The target is the flagellar assembly factor FliW from the FCB group.

Target sequence: MKIKNSQFGEIEFDDEMILSFPNGIIGFEELKKFIIVEDEECKPFRWLFSIDEPEIGFAVLEPTFVIENYYQRIGFDPQIFALFTIVTLNRDILKISVNLKAPIVIDKLKKLGKQIILDDPELEVTHQLFT

Starting nanobody, numbered sequentially: QVQLVESGGGLVQAGGSLRLSCAASGYTFSGAIVGWFRQAPGKEREGVAAMMGRLGITLYADSVKGRFTISRDKGKNTVYLQMDSLKPEDTATYYCAALVLSDDGKLRPQWGQGTQVTVSS

Here is the predicted structure of the unmutated complex.
Amino acid sequence: MKIKNSQFGEIEFDDEMILSFPNGIIGFEELKKFIIVEDEECKPFRWLFSIDEPEIGFAVLEPTFVIENYYQRIGFDPQIFALFTIVTLNRDILKISVNLKAPIVIDKLKKLGKQIILDDPELEVTHQLFT
Amino acid sequence: QVQLVESGGGLVQAGGSLRLSCAASGYTFSGAIVGWFRQAPGKEREGVAAMMGRLGITLYADSVKGRFTISRDKGKNTVYLQMDSLKPEDTATYYCAALVLSDDGKLRPQWGQGTQVTVSS
């Protein structure tokens, strides 16, 4: 299967890559199916693309690159779940940030994804990467 | 030990051009985000331009859009900032920074020491 994105070009994927988001992502609740792709030149960042609207995509970063014990802190087993934070690009590049408060949670076996909002006051929506 | 070294700064008349270079050692520019920042005396540091990977995503501050261009030379492990139509308000110390994956597995900014750009009227 293929999708085309103006920034990434053609992206080939198979059925086992498809992640179902029954409630979508905040601000994009109608988008139900996504893939995560790796780009060697952008490591450790990955890309989350909508299959339904392929021009809609997000840069994502595993939160352990920012907070080492993030899985333990929010109570998810890394053997079962994969966690990602959405990267917010900003014209003020000092404000480029990751959303540690509202991670994407993926059940790896069920291929189910959701975005949750955490109550932890120390986890920031706009955790800046250039400090 | 990662080092970023800026060069190409100097004194230039308004309307002129300069090209800044950021050379990396101990690190290959193949990471996610690299950018240029500036700080004038008595002002806060601000982002000027950034780029992300091979996708060619570029971001510019509104104050420099259309005048400044960020680019990368893959073969020389160097990032550039072409500055055209320079104005006195562009006078600042310019820094490059990149997000670098550290040995401990965390992503951290690495900053250069800066290069001075002075634009005279």

All structures and changes in binding described here are computed, and none has been checked by experiment.

The first mutant changes the nanobody from I to T at position 33, L to Y at 55 and L to M at 107. These positions touch, respectively, the target's F45, I96 and F130; its F8 and W47; and its P44, F45 and L61. The mutant scores far below the starting design, which remains the baseline. Position 107 keeps its contacts, but threonine retains only F130 and tyrosine only F8, so lost hydrophobic contact is a likely cause.

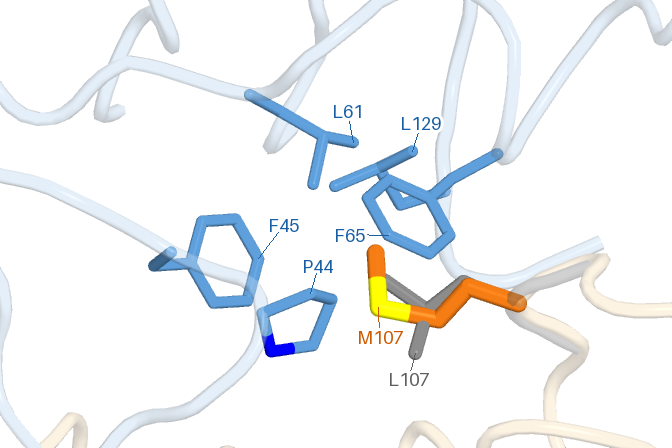
L to M at position 107 beside target P44, F45, L61 and F65, with the old side chain gray, the new one orange and the target blue. In every panel, a dashed line is a polar contact in that particular model; only those that persist from model to model count as bonds in the text.

Next come A to G at position 98, which grazes target F130, and P to K at 109, which rests against it. Predicted affinity falls. Lysine adds contact with target L94, but its charge may suit this nonpolar patch poorly, and both changes could loosen the CDR3 loop.

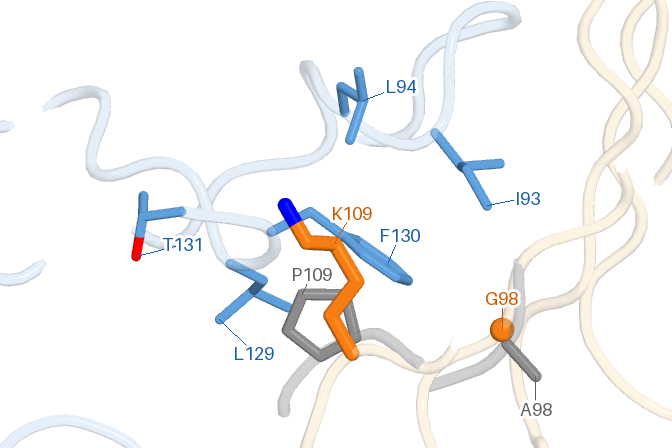
P to K at 109 and A to G at 98, with target I93, L94 and F130.

Another mutant combines G to H at position 31, G to T at 35 and L to W at 99. The glycines lie lightly against target E41 to K43 and I93, respectively, while the leucine meets F45, L129 and F130. The calculation strongly disfavors it and yields no reliable complex. All three side chains grow, so crowding is plausible.

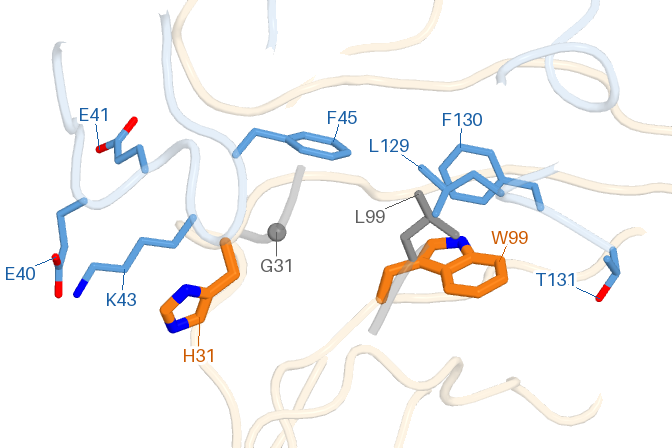
G to H at 31 and L to W at 99, with target E41, K43, F45 and F130.

G to W at position 53 and G to M at 105 replace residues that skim target E41 and C42, and T64 and F65, respectively. The pair is predicted to be neutral. Tryptophan finds no lasting partner and methionine stays peripheral, so the added bulk apparently goes unused.

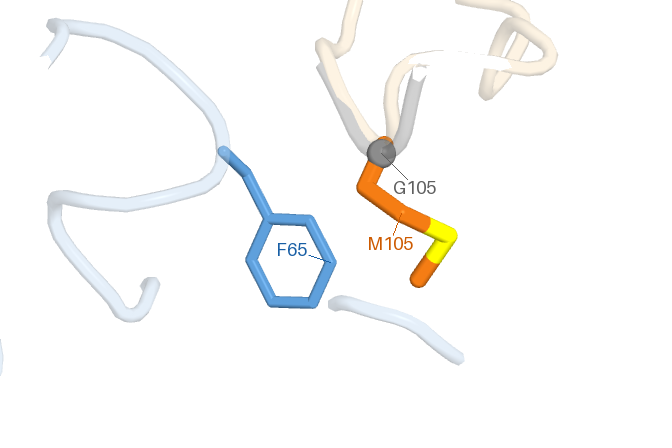
G to M at 105, with target F65.

A to R at position 50, next to target I93, comes with A to L at 97 and P to L at 109, both against F130. This mutant is far inferior by the score, and its placement is uncertain. These hydrophobic sites may lack room for longer side chains, particularly a charged one.

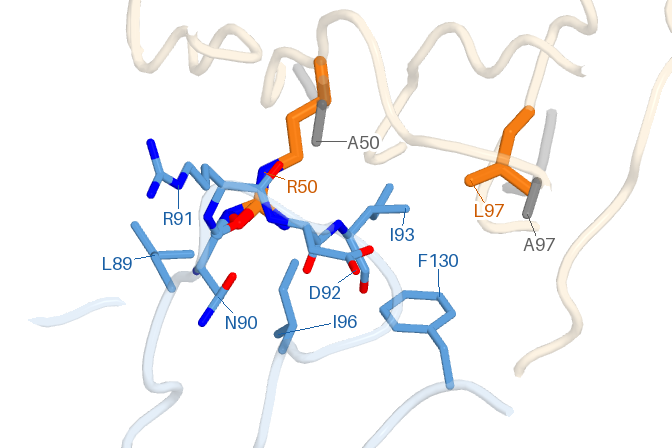
A to R at 50 and A to L at 97, with target I93, I96 and F130.

G to L at position 53, at the fringe of target E41 and C42, is paired with L to H at 99, which contacts F45, L129 and F130. The score hardly moves. Position 53 makes no stable contact. Histidine gives up F45 but hydrogen-bonds to the L129 backbone, perhaps an even trade.

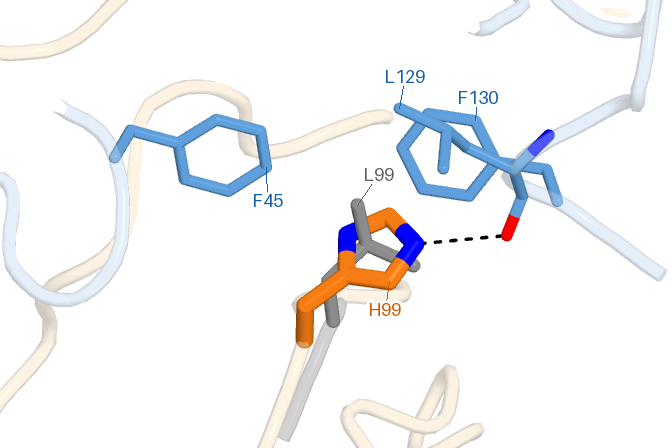
L to H at 99, with target F45, L129 and F130.

The next changes are S to K at position 30, which brushes target E40 to C42, and K to W at 106, which touches F65. Predicted affinity is essentially unchanged. Lysine now lies against E41 and tryptophan spans F65 to E68, so wider contact does not guarantee a better score.

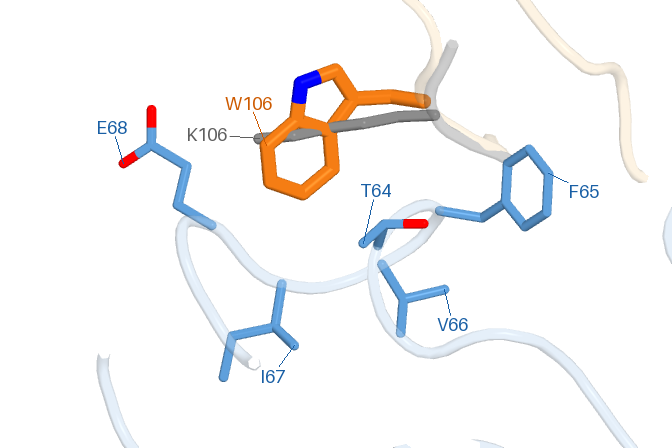
K to W at 106, with target F65, V66, I67 and E68.

L to W at position 101, beside target F65, accompanies L to S at 107, which covers P44, F45 and L61 and forms a backbone hydrogen bond with F65. The combination is predicted to be deleterious. Tryptophan shifts to P44 and F130, while serine holds no consistent contact, probably leaving a hydrophobic surface uncovered.

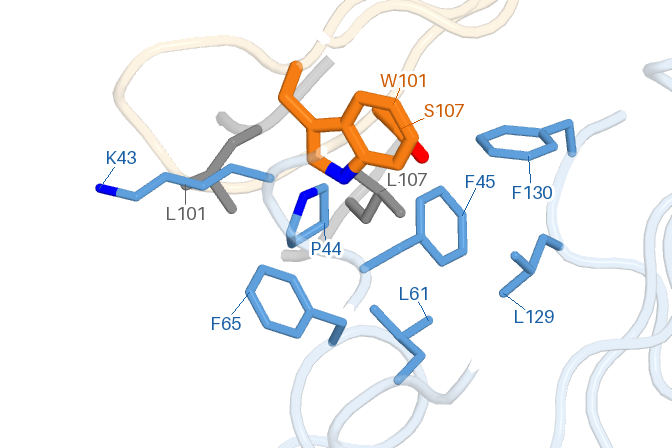
L to W at 101 and L to S at 107, with target P44, F45, L61, F65 and F130.

Three leucines then change together: L to I at position 55 (against target F8 and W47), L to I at 101 (against F65) and L to D at 107 (against P44, F45 and L61). The mutant scores far below the baseline, without a dependable binding orientation. Burying aspartate among nonpolar residues is the likeliest problem, though its effect is not isolated.

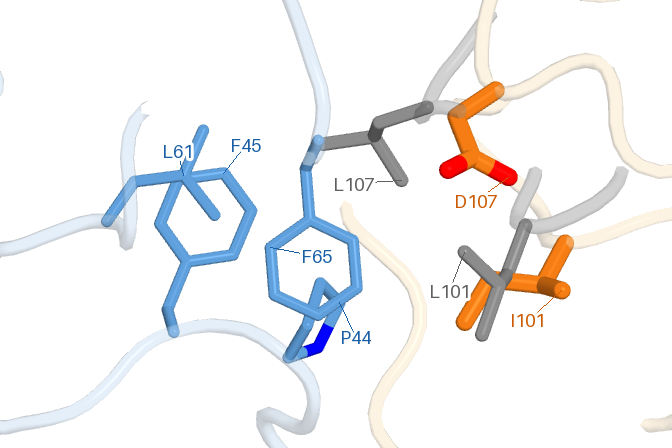
L to D at 107 and L to I at 101, overlaid on the baseline complex with target P44, F45, L61 and F65.

I to V at position 33, R to K at 54 and L to F at 99 alter contacts with target F45, I96 and F130; with E41; and with F45, L129 and F130, respectively. The result is inferior by the score. Lysine keeps E41, valine exchanges F130 for I93, and phenylalanine leaves F45 and L129 for I93 and L94. The large ring may fit the original site badly.

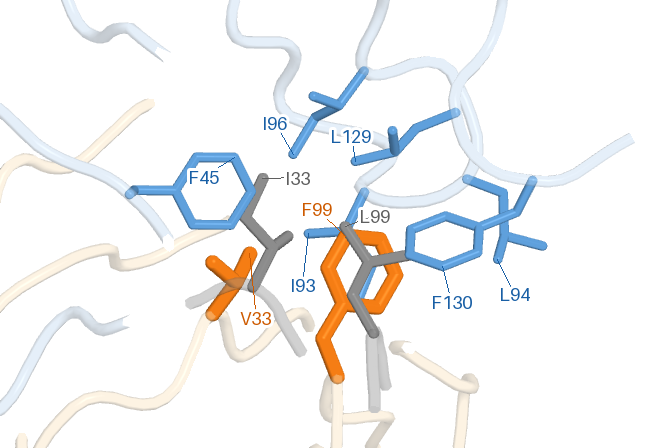
L to F at 99 and I to V at 33, with target F45, I93, L94, L129 and F130.

K to W at position 106, beside target F65, returns with G to Q at 53, near E41 and C42. The calculation shows no clear preference. Tryptophan again reaches F65 through E68, and glutamine engages nothing consistently. The nanobody's R72 loses its salt bridge to target E41, which suggests that this pairing is dispensable.

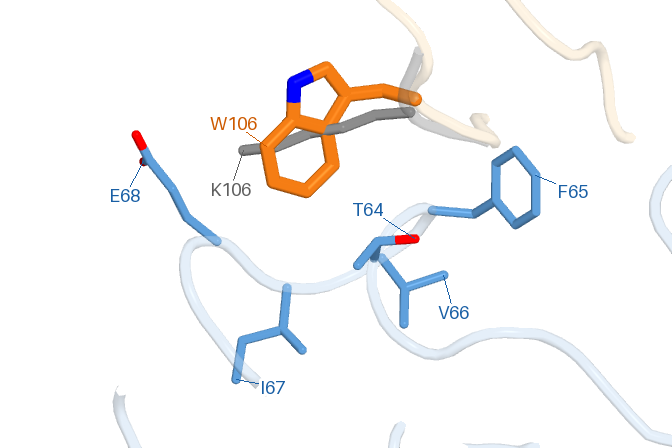
K to W at 106, with target T64 through E68.

S to L at position 30, bordering target E40 to C42, joins I to L at 57, on W47, and L to I at 107, on P44, F45 and L61. The mutant scores about level with the baseline. Position 30 makes no stable contact, 57 adds Q7, and 107 adds side-chain contact with F65. The latter two changes preserve size and hydrophobicity, which probably explains their tolerance.

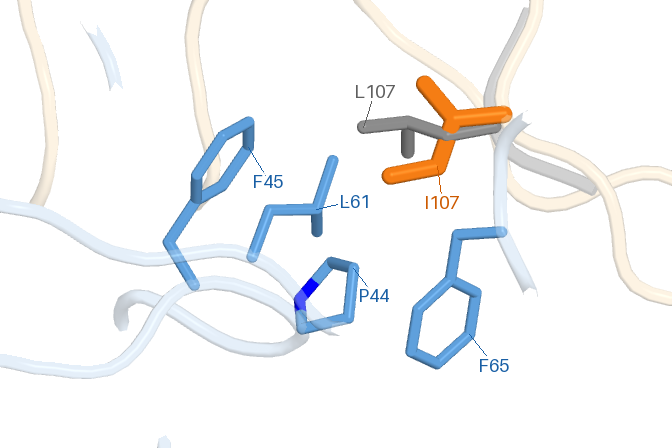
L to I at 107, with target P44, F45, L61 and F65.

The next mutant carries A to V at position 32, on target F45; L to F at 59, on L89; and L to F at 99, on F45, L129 and F130. Predicted affinity drops sharply, and no trustworthy complex emerges. Excess bulk is a possible cause, although the three effects cannot be separated.

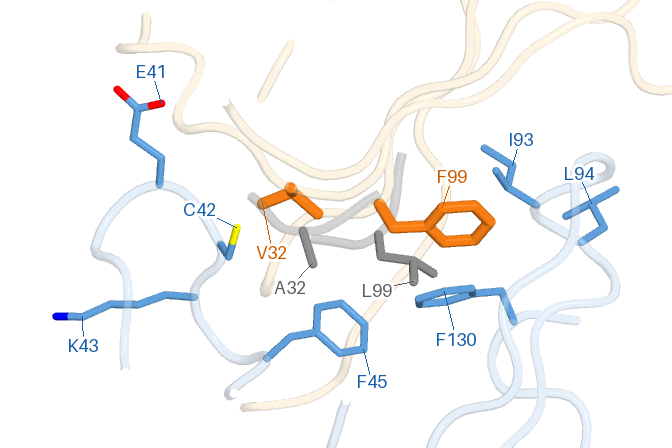
L to F at 99 and A to V at 32, with target K43, F45 and F130.

I to L at position 33, which touches target F45, I96 and F130, is combined with K to L at 106, which touches F65. The calculation favors this mutant, and it becomes the baseline. Position 33 keeps I96 and F130, while 106 extends across F65 to E68. Leucine plausibly suits this largely nonpolar stretch, but tryptophan reached the same residues without a gain, so the contacts alone do not explain the result.

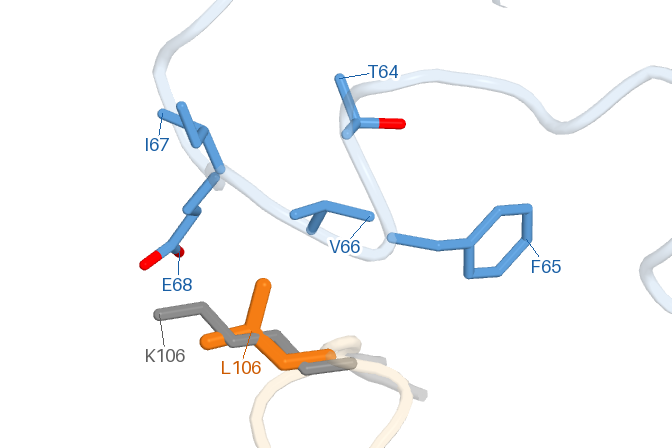
K to L at 106, with target F65, V66, I67 and E68.

On this baseline, A to Q at position 32 replaces a residue whose backbone hydrogen-bonds to target K43. With it come L to V at 99, against F45, L129 and F130, and L to V at 107, against P44, F45, L61 and F65. Predicted affinity rises, and all three changes are carried forward. Glutamine only grazes E41 to K43. Position 99 keeps its partners, and 107 retains L61, F65 and its backbone bond. The nanobody's S30 gains a hydrogen bond to the target's E41 backbone, and its M52 reaches target A59. Shorter side chains may let the surfaces settle together, though no single change can be credited.

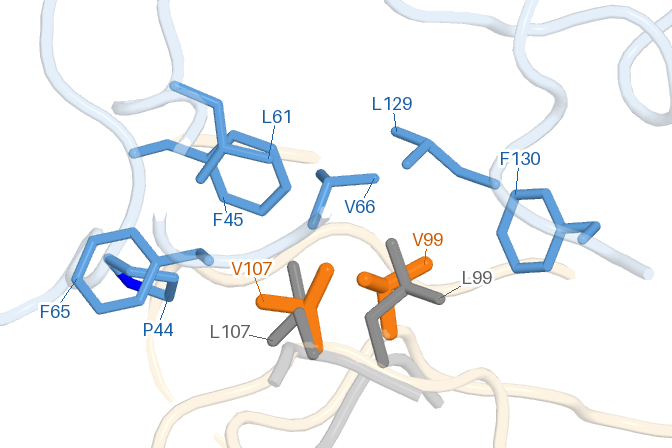
L to V at both 107 and 99, with target F45, L61, F65, L129 and F130.

I to F at position 57, touching target Q7 and W47, is tested with L to D at 101, touching F65. The mutant scores below the new baseline. Phenylalanine leaves both partners for L89, aspartate scarcely reaches F65, and position 99 loses F45. Weaker coverage of these aromatic residues probably contributes.

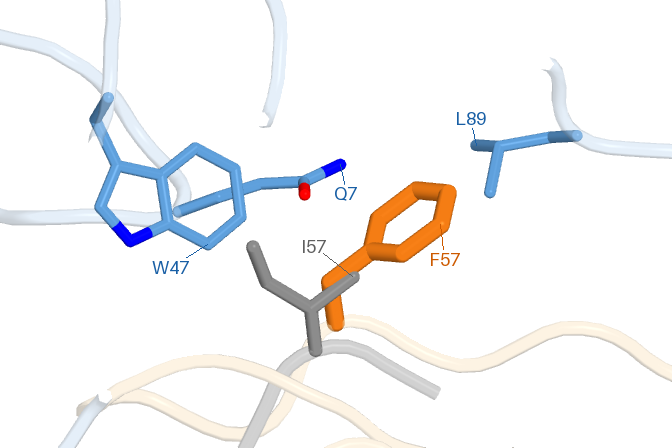
I to F at 57, with target Q7, W47 and L89.

V to D at position 34, in marginal contact with target F130, comes with L to G at 101, against F65. The pair is disfavored by the calculation. Neither new residue holds a contact, and position 99 again loses F45. Glycine removes the side chain that met F65, while aspartate may disturb the nanobody's core.

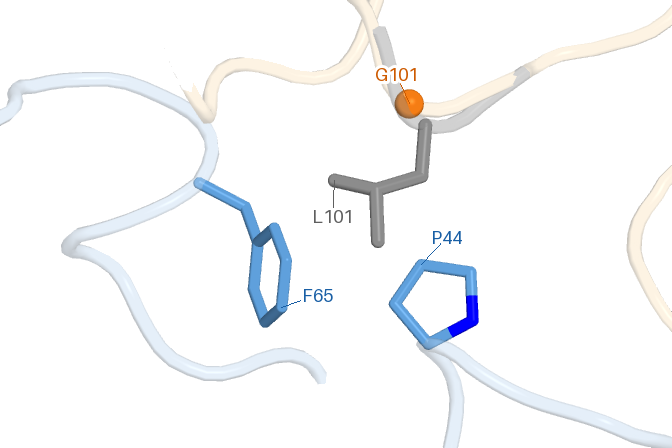
L to G at 101, with target P44 and F65.

The best design therefore carries A to Q at position 32, I to L at 33, L to V at 99, K to L at 106 and L to V at 107. It scores far above the start, with a confidently predicted interface.

Final sequence: QVQLVESGGGLVQAGGSLRLSCAASGYTFSGQLVGWFRQAPGKEREGVAAMMGRLGITLYADSVKGRFTISRDKGKNTVYLQMDSLKPEDTATYYCAAVVLSDDGLVRPQWGQGTQVTVSS

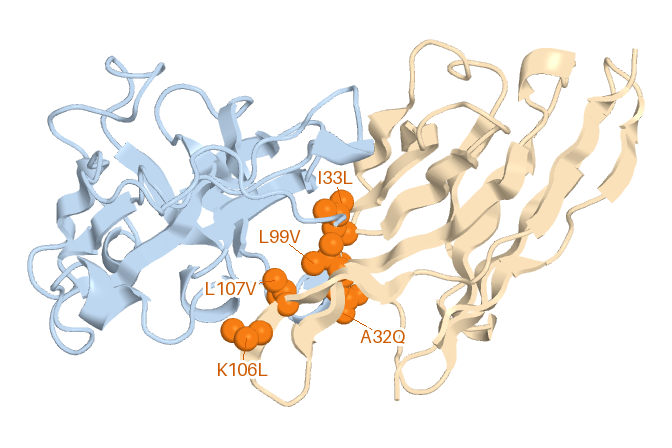
The final complex, with the target pale blue, the nanobody pale orange and the changed side chains as orange spheres.

Against FliW, the predictions favor a mostly hydrophobic interface with moderately sized side chains. Leucine at position 33 and valine at 99 cover target F45 and F130. Leucines at 101 and 106 and valine at 107 gather around target F65, with 107 also supplying a backbone hydrogen bond. The nanobody's F37, A50, A97, P109 and W111 cover the target's I93, L94 and F130 region, while aliphatic residues at 55 and 57 meet F8 and W47. Polar bonds line the edge, where nanobody S30, R54 and K74 engage target E41 and D39.

Because the changes come in groups, the cautions are inferences. The predictions argue against phenylalanine or tryptophan at 99, serine or aspartate at 107, replacing leucine at 101, and enlarging the alanines at 50 and 97 together. Added bulk at 53 or 105 appears tolerated but brings no predicted gain.